Q: An exposed phenylalanine stands out at this site on the target, chromosomal replication initiator DnaA C-terminal domain-containing protein.

The target sequence is: MGSIKNFDFVINSENIFLDKDYGKPISERLSIILRRNTSKKDYADIAIRSNVSFSTIRDVIYRTNSLTKVNAKAISLLIHAAYENSIAHKLQAEGDILFLDNLLKV

The starting minibinder is: MRSPLFERARELLEASREVLIRIARRAGGSEDEAWALLVYRIIRIYRNNPEKLEALGELAAELFEEILRRAPDEYPELVEEFREVIREIRRR

Here is the predicted structure of the unmutated complex.
Amino acid sequence: MGSIKNFDFVINSENIFLDKDYGKPISERLSIILRRNTSKKDYADIAIRSNVSFSTIRDVIYRTNSLTKVNAKAISLLIHAAYENSIAHKLQAEGDILFLDNLLKV
Amino acid sequence: MRSPLFERARELLEASREVLIRIARRAGGSEDEAWALLVYRIIRIYRNNPEKLEALGELAAELFEEILRRAPDEYPELVEEFREVIREIRRR
Repeated sequence: MGSIKNFDFVINSENIFLDKDYGKPISERLSIILRRNTSKKDYADIAIRSNVSFSTIRDVIYRTNSLTKVNAKAISLLIHAAYENSIAHKLQAEGDILFLDNLLKV
Repeated sequence: MRSPLFERARELLEASREVLIRIARRAGGSEDEAWALLVYRIIRIYRNNPEKLEALGELAAELFEEILRRAPDEYPELVEEFREVIREIRRR
């Protein structure tokens, strides 16, 4: 049996935020990226996994609530989700480009 | 030998693995734990984006088989989940 019991806990163990980040909204750039690359399904899944409410997650993402040490756990998981979804988007786009390139070369 | 898209996909997954290696080492883990975190991430990517990964078809399946061949003994349930992802992709 491997040593990892909870993959989400291990992934989320890295502290992404500095003490100065707490008590204020996340950056506008981060907000835009998260909103672009995650969905209500991600918010719901992460709410269960982090024990941070769906509405708190939404409000932090839309910059109507501040980042705190408690809700940062959920935001870290969401950053990983956005990164993962972005990989899927990039692979689809690269595959599409290769397909279209073959059509345009004729 | 391998398509440019296959090589690009491998590069992208390998780049994301670097962060997971650091996380695994901080948790006291080995390459087995880094492998497990990578596979966990891939399963999450598929579950959240099934149509995008299924559109890659056999390319994604072959890449994931390459990763599966390196499976350690310590994570049999994760290995079985990953096999199921590969089967789903091949079903199209």

How do they meet?

A: The binder's first three helices make most of the contacts, covering the phenylalanine's helix and the target's long final helix. All structures and effects on binding here are computed, not measured. Each mutant changes the running best binder and is compared with it.

Q: Binder Leu12 touches target Lys90 and Leu91, binder Ile45 touches target Glu84 and Ile87, and binder Glu74 has no steady partner. True or false: tryptophan in place of Leu12, lysine in place of Ile45 and aspartate in place of Glu74 would boost affinity.

A: False; predicted affinity drops sharply, with no reliable bound arrangement. Bulk or charge may disrupt nonpolar packing, though no single change can be blamed.

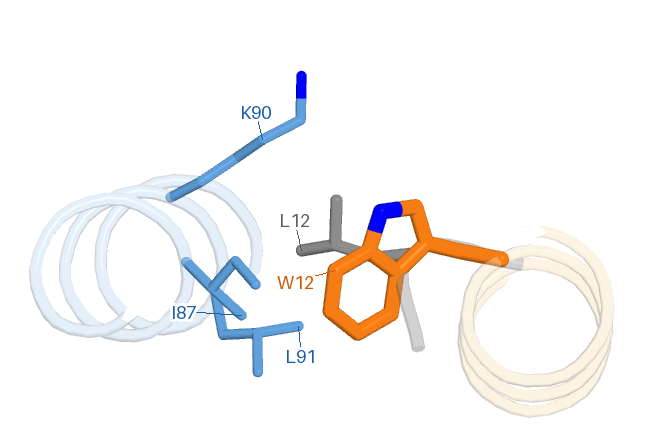
Tryptophan (orange) in place of Leu12 (gray) is overlaid on the earlier pose, beside target Ile87, Lys90 and Leu91 (blue). Each close-up shows one of several predicted models, with close polar atoms joined by dashes; the text goes by what most predictions agree on, which may be fewer bonds.

Q: Glu33, on the binder's second helix, grazes target Ile4. Is lysine in place of Glu33 beneficial?

A: No, it is predicted to be inconsequential and is not kept. Lysine finds no steady partner, perhaps explaining why reversing the charge matters little. Binder Glu77 gains contact with target Met1.

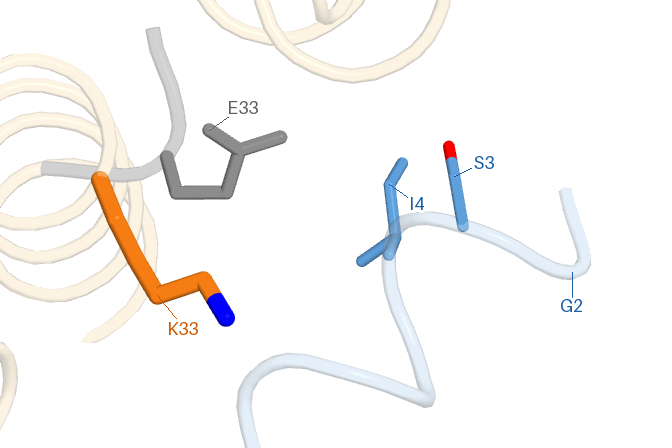
Lysine in place of Glu33 appears with target Ser3 and Ile4.

Q: Arg41, on the same helix, hydrogen-bonds to target His80, rests against target Tyr83 and forms a salt bridge with target Glu84. How would histidine in place of Arg41 change engagement?

A: It greatly weakens predicted engagement. No convincing complex emerges, probably because histidine is too short and too seldom charged to reproduce those contacts.

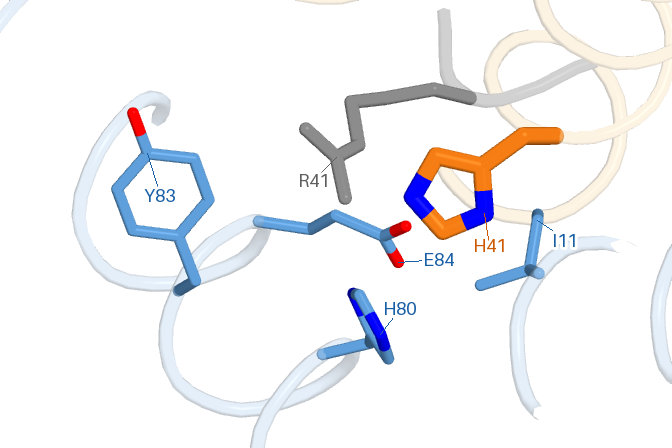
Histidine in place of Arg41 is overlaid near target His80, Tyr83 and Glu84.

Q: Binder Arg8 pairs with target Glu94, and binder Leu37 contacts target Ile4, Phe7, Val10 and Ile11. Do aspartate in place of Arg8, lysine in place of Glu33 and tyrosine in place of Leu37 gain affinity?

A: No, computed affinity falls steeply. The binder shifts, and its Tyr37 and Lys33 miss target Ile4. Its Asp8 sits near target Glu94, where repulsion replacing a salt bridge plausibly contributes.

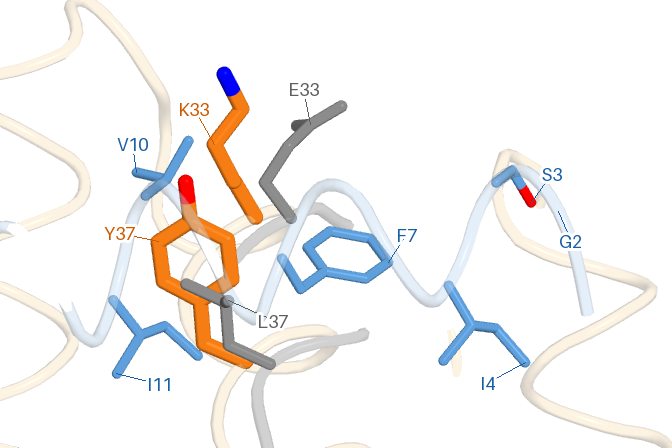
Tyrosine in place of Leu37 and lysine in place of Glu33 appear with target Ile4, Phe7 and Ile11.

Q: Assess whether isoleucine in place of Glu33, beside target Ile4, damages binding.

A: It does; predicted binding suffers badly, and the binder's placement becomes uncertain. The glutamate's faint contact does not explain so large a loss.

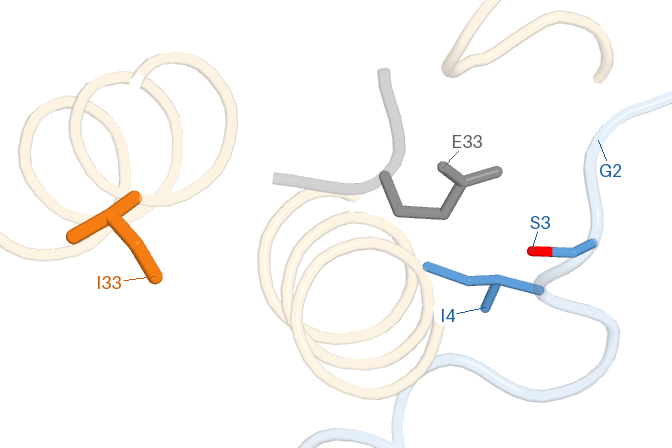
Isoleucine in place of Glu33 is overlaid near target Ser3 and Ile4.

Q: Binder Tyr40 touches target Phe7 and Ile11 and hydrogen-bonds to target Asp8. Asn49, in a binder loop, hydrogen-bonds to target Asn85. Do histidine in place of Tyr40, threonine in place of Ile45 and tyrosine in place of Asn49 weaken the interaction?

A: Yes, the modelled interaction is far weaker, with no trustworthy pose. Hydrogen bonds and nonpolar packing may both suffer, but their effects cannot be separated.

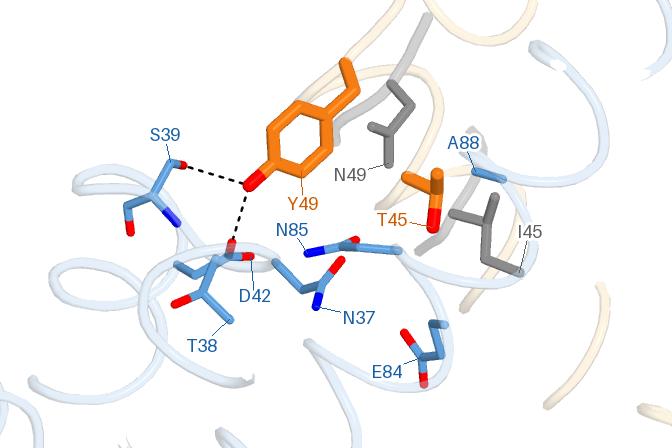
Tyrosine in place of Asn49 and threonine in place of Ile45 appear with target Asp42, Glu84 and Asn85.

Q: True or false: asparagine in place of Glu33, that light contact with target Ile4, would boost affinity.

A: False; predicted affinity goes down. Asparagine brushes target Met1, and binder Tyr40 reaches target Ile4. Since lysine is tolerated and isoleucine is not, this position may prefer long, charged side chains that favor a helix.

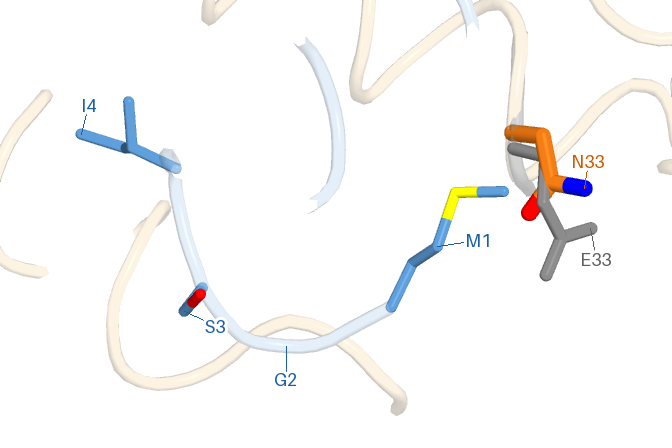
Asparagine in place of Glu33 appears with target Met1 and Ile4.

Q: Can arginine in place of Tyr40, whose ring lies against target Phe7, Asp8 and Ile11, be regarded as beneficial?

A: Yes, it is predicted to be beneficial, and this mutant becomes the running best. Arginine lies along target Ile4 and Lys5 and forms a salt bridge with target Asp8. Pairing charges probably outweighs losing the ring's contacts.

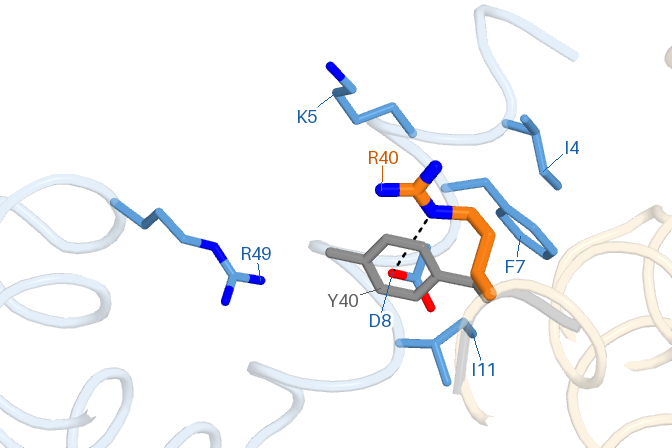
Arginine in place of Tyr40 appears with target Ile4, Lys5 and Asp8.

Q: Binder Asn49 touches target Ala88 as well as Asn85. How would aspartate in place of Asn49 change engagement?

A: Computed engagement weakens severely, leaving no dependable pose. Aspartate is similar in shape, but its side chain cannot donate a hydrogen bond and adds negative charge; either could be responsible.

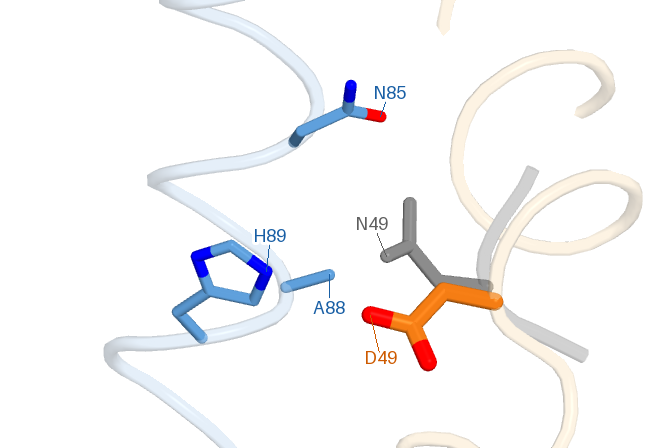
Aspartate in place of Asn49 is overlaid near target Asn85 and Ala88.

Q: Is serine in place of Arg41, the partner of target His80, Tyr83 and Glu84, a gain-of-affinity change?

A: No, it greatly reduces predicted affinity. Serine manages only a hydrogen bond to target Glu84, apparently a poor substitute for the salt bridge and packing.

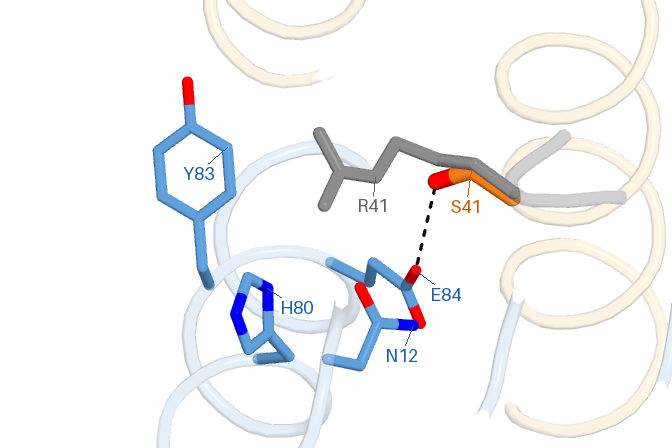
Serine in place of Arg41 appears with target His80, Tyr83 and Glu84.

Q: Leu12, on the binder's first helix, meets target Lys90 and Leu91. Assess whether valine in place of Leu12 damages binding.

A: It doesn't; predicted binding improves, and Val12 joins Arg40 in the running best. Valine keeps both contacts and adds target Ile87, suggesting that a compact, branched side chain fits this patch better.

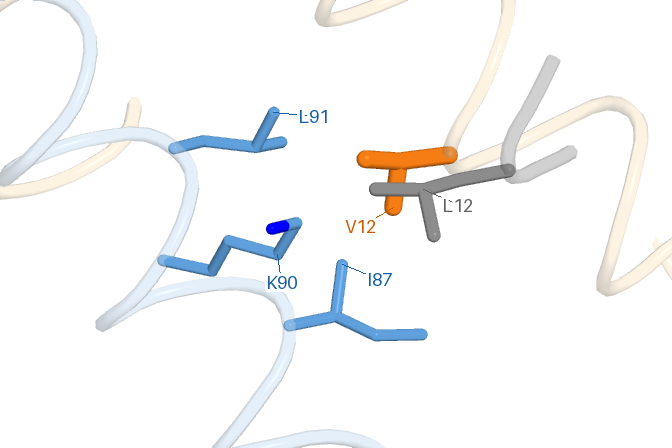
Valine in place of Leu12 appears with target Ile87, Lys90 and Leu91.

Q: Lys52, on the binder's third helix, lies across target Ala88, His89 and Gln92. Does threonine in place of Lys52 weaken the interaction?

A: Yes, the modelled interaction weakens. Threonine misses target His89, probably for lack of reach, and binder Ile45 loses contact with target Ala88.

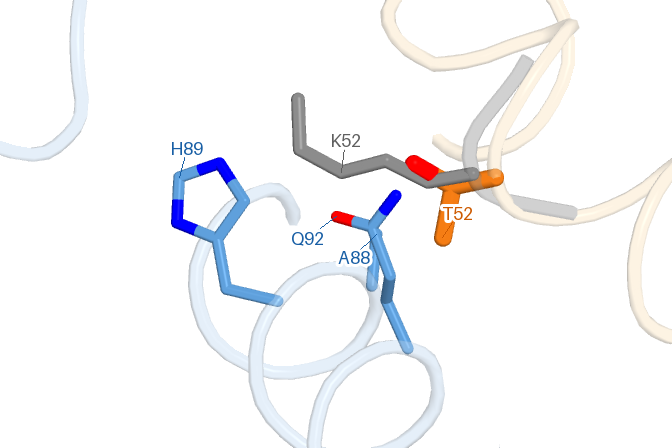
Threonine in place of Lys52 appears with target Ala88, His89 and Gln92.

Q: Binder Ile23, Asn49 and Leu56 contact target Ile11, Asn85 and Leu91, respectively. True or false: valine in place of Ile23, valine in place of Asn49 and arginine in place of Leu56 would boost affinity.

A: False; expected affinity plunges, and no credible complex forms. Removing a hydrogen bond and putting charge against a leucine are both possible causes.

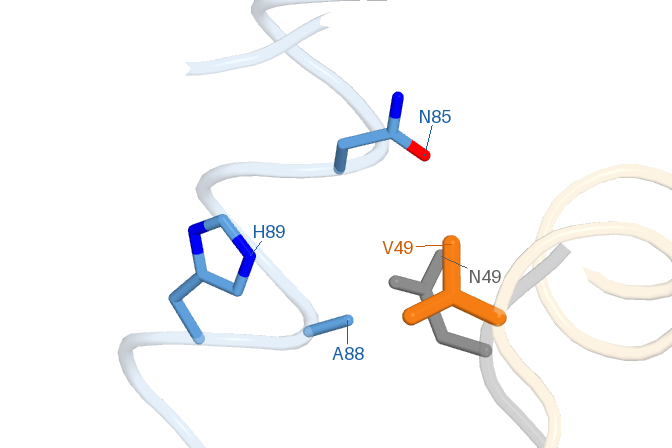
Valine in place of Asn49 is overlaid near target Asn85 and Ala88.

Q: Binder Arg41 now contacts target Tyr83 and Glu84. Is alanine in place of Arg41 beneficial?

A: No, it is predicted to be highly detrimental. The binder has no clear placement, presumably because a methyl group supplies neither reach nor charge.

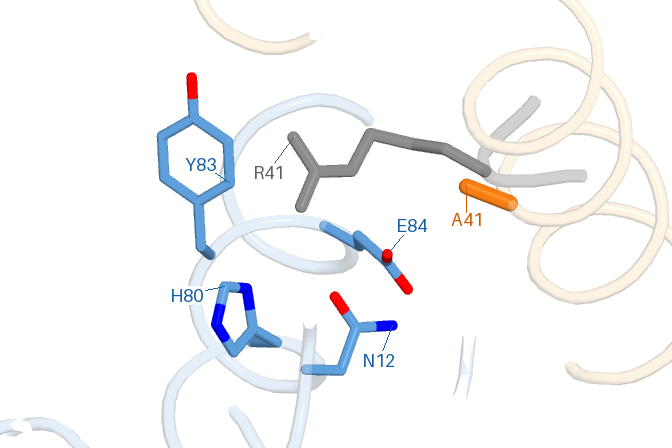
Alanine in place of Arg41 is overlaid near target Tyr83 and Glu84.

Q: With binder Val12 present, how would serine in place of Arg41 change engagement at those same target residues?

A: Predicted engagement again weakens greatly. This time no reliable pose emerges, consistent with a continuing need for arginine's contacts.

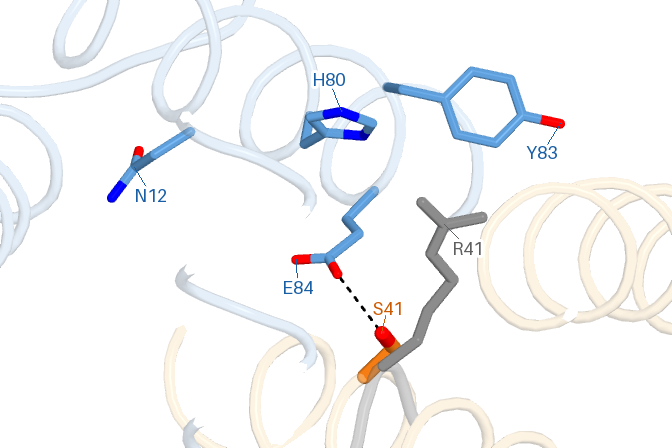
Serine in place of Arg41 appears with target Tyr83 and Glu84.

Q: Binder Ala27 touches target Phe7, while binder Arg41 and Lys52 hold the target's long helix. Do valine in place of Ala27, lysine in place of Arg41 and glutamine in place of Lys52 gain affinity?

A: No, computed affinity is much lower. Valine and glutamine keep the old partners. Lysine preserves the salt bridge but loses target Tyr83, and binder Leu56 loses target Leu91. Charge alone may not replace arginine, though the accompanying changes leave that uncertain.

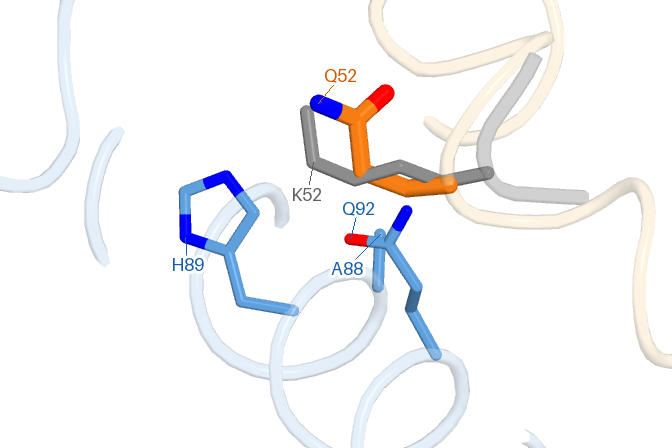
Glutamine in place of Lys52 appears with target Ala88, His89 and Gln92.

Q: Binder Leu5 rests on target Glu94, Gly95 and Leu98; binder Glu77 and Leu78 currently lack steady partners. Assess whether glutamine in place of Leu5, leucine in place of Glu77 and arginine in place of Leu78 damage binding.

A: They do; predicted binding suffers heavily, with no well-defined complex. The contacts do not identify a cause, though the latter two changes might disturb the binder's own last helix.

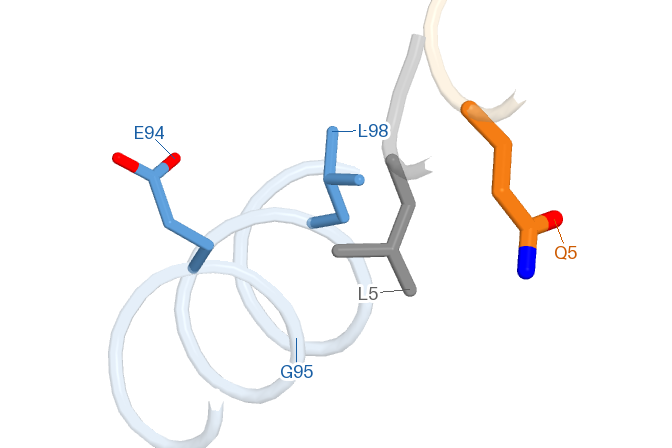
Glutamine in place of Leu5 is overlaid near target Glu94, Gly95 and Leu98.

Q: Binder Leu5 has those same partners, binder Ile23 touches target Ile11, and binder Glu74 has no steady contact. Do glycine in place of Leu5, leucine in place of Ile23 and arginine in place of Glu74 weaken the interaction?

A: No, the predicted interaction tightens, and all three are kept. Leucine retains target Ile11, while glycine and arginine make no lasting contact. Binder Ala24, Leu37 and Leu53 gain target Phe7, Ile11 and Leu91, respectively. The helices may settle more snugly, but no single change earns the credit.

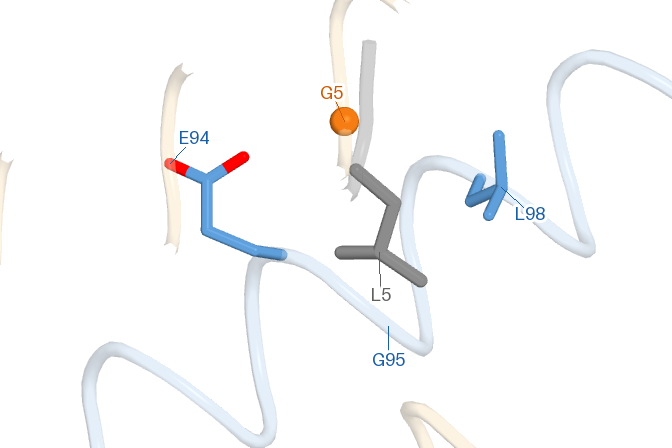
Glycine in place of Leu5 appears with target Glu94, Gly95 and Leu98.

Q: Which design is best overall?

A: It is this one: MRSPGFERAREVLEASREVLIRLARRAGGSEDEAWALLVRRIIRIYRNNPEKLEALGELAAELFEEILRRAPDRYPELVEEFREVIREIRRR

It carries Gly5, Val12, Leu23, Arg40 and Arg74, and is predicted to bind far better than the start, with a confidently modelled interface.

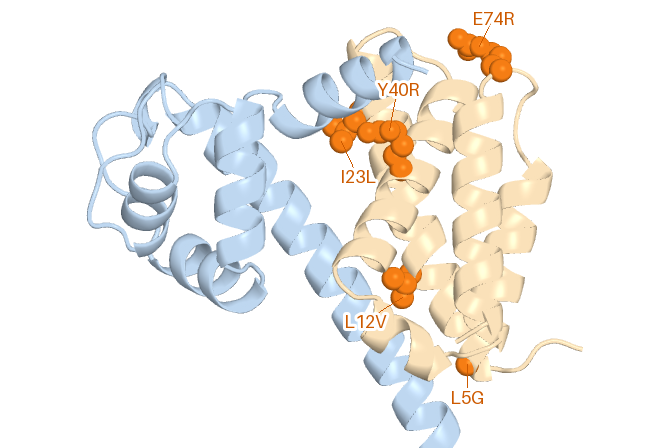
The whole complex shows the target in pale blue and the binder in pale orange, with changed side chains as orange spheres.

Q: What does this target want from a binder?

A: The predictions favor long, positive side chains facing its acids: binder Arg40 at target Asp8, binder Arg41 at target Glu84, and binder Arg44 bridging both. Around these they favor nonpolar packing, with binder Leu23 and Leu37 over the patch at target Phe7 and Ile11, and binder Val12, Ile45 and Leu56 over the patch at target Ile87 and Leu91. They also favor the binder's neutral Asn49 at target Asn85 and its long Lys52 reaching target His89.

On the binder, they argue against replacing Arg41, making position 49 acidic, shortening Lys52 to threonine, or putting isoleucine or asparagine at position 33, however slight its contact looks.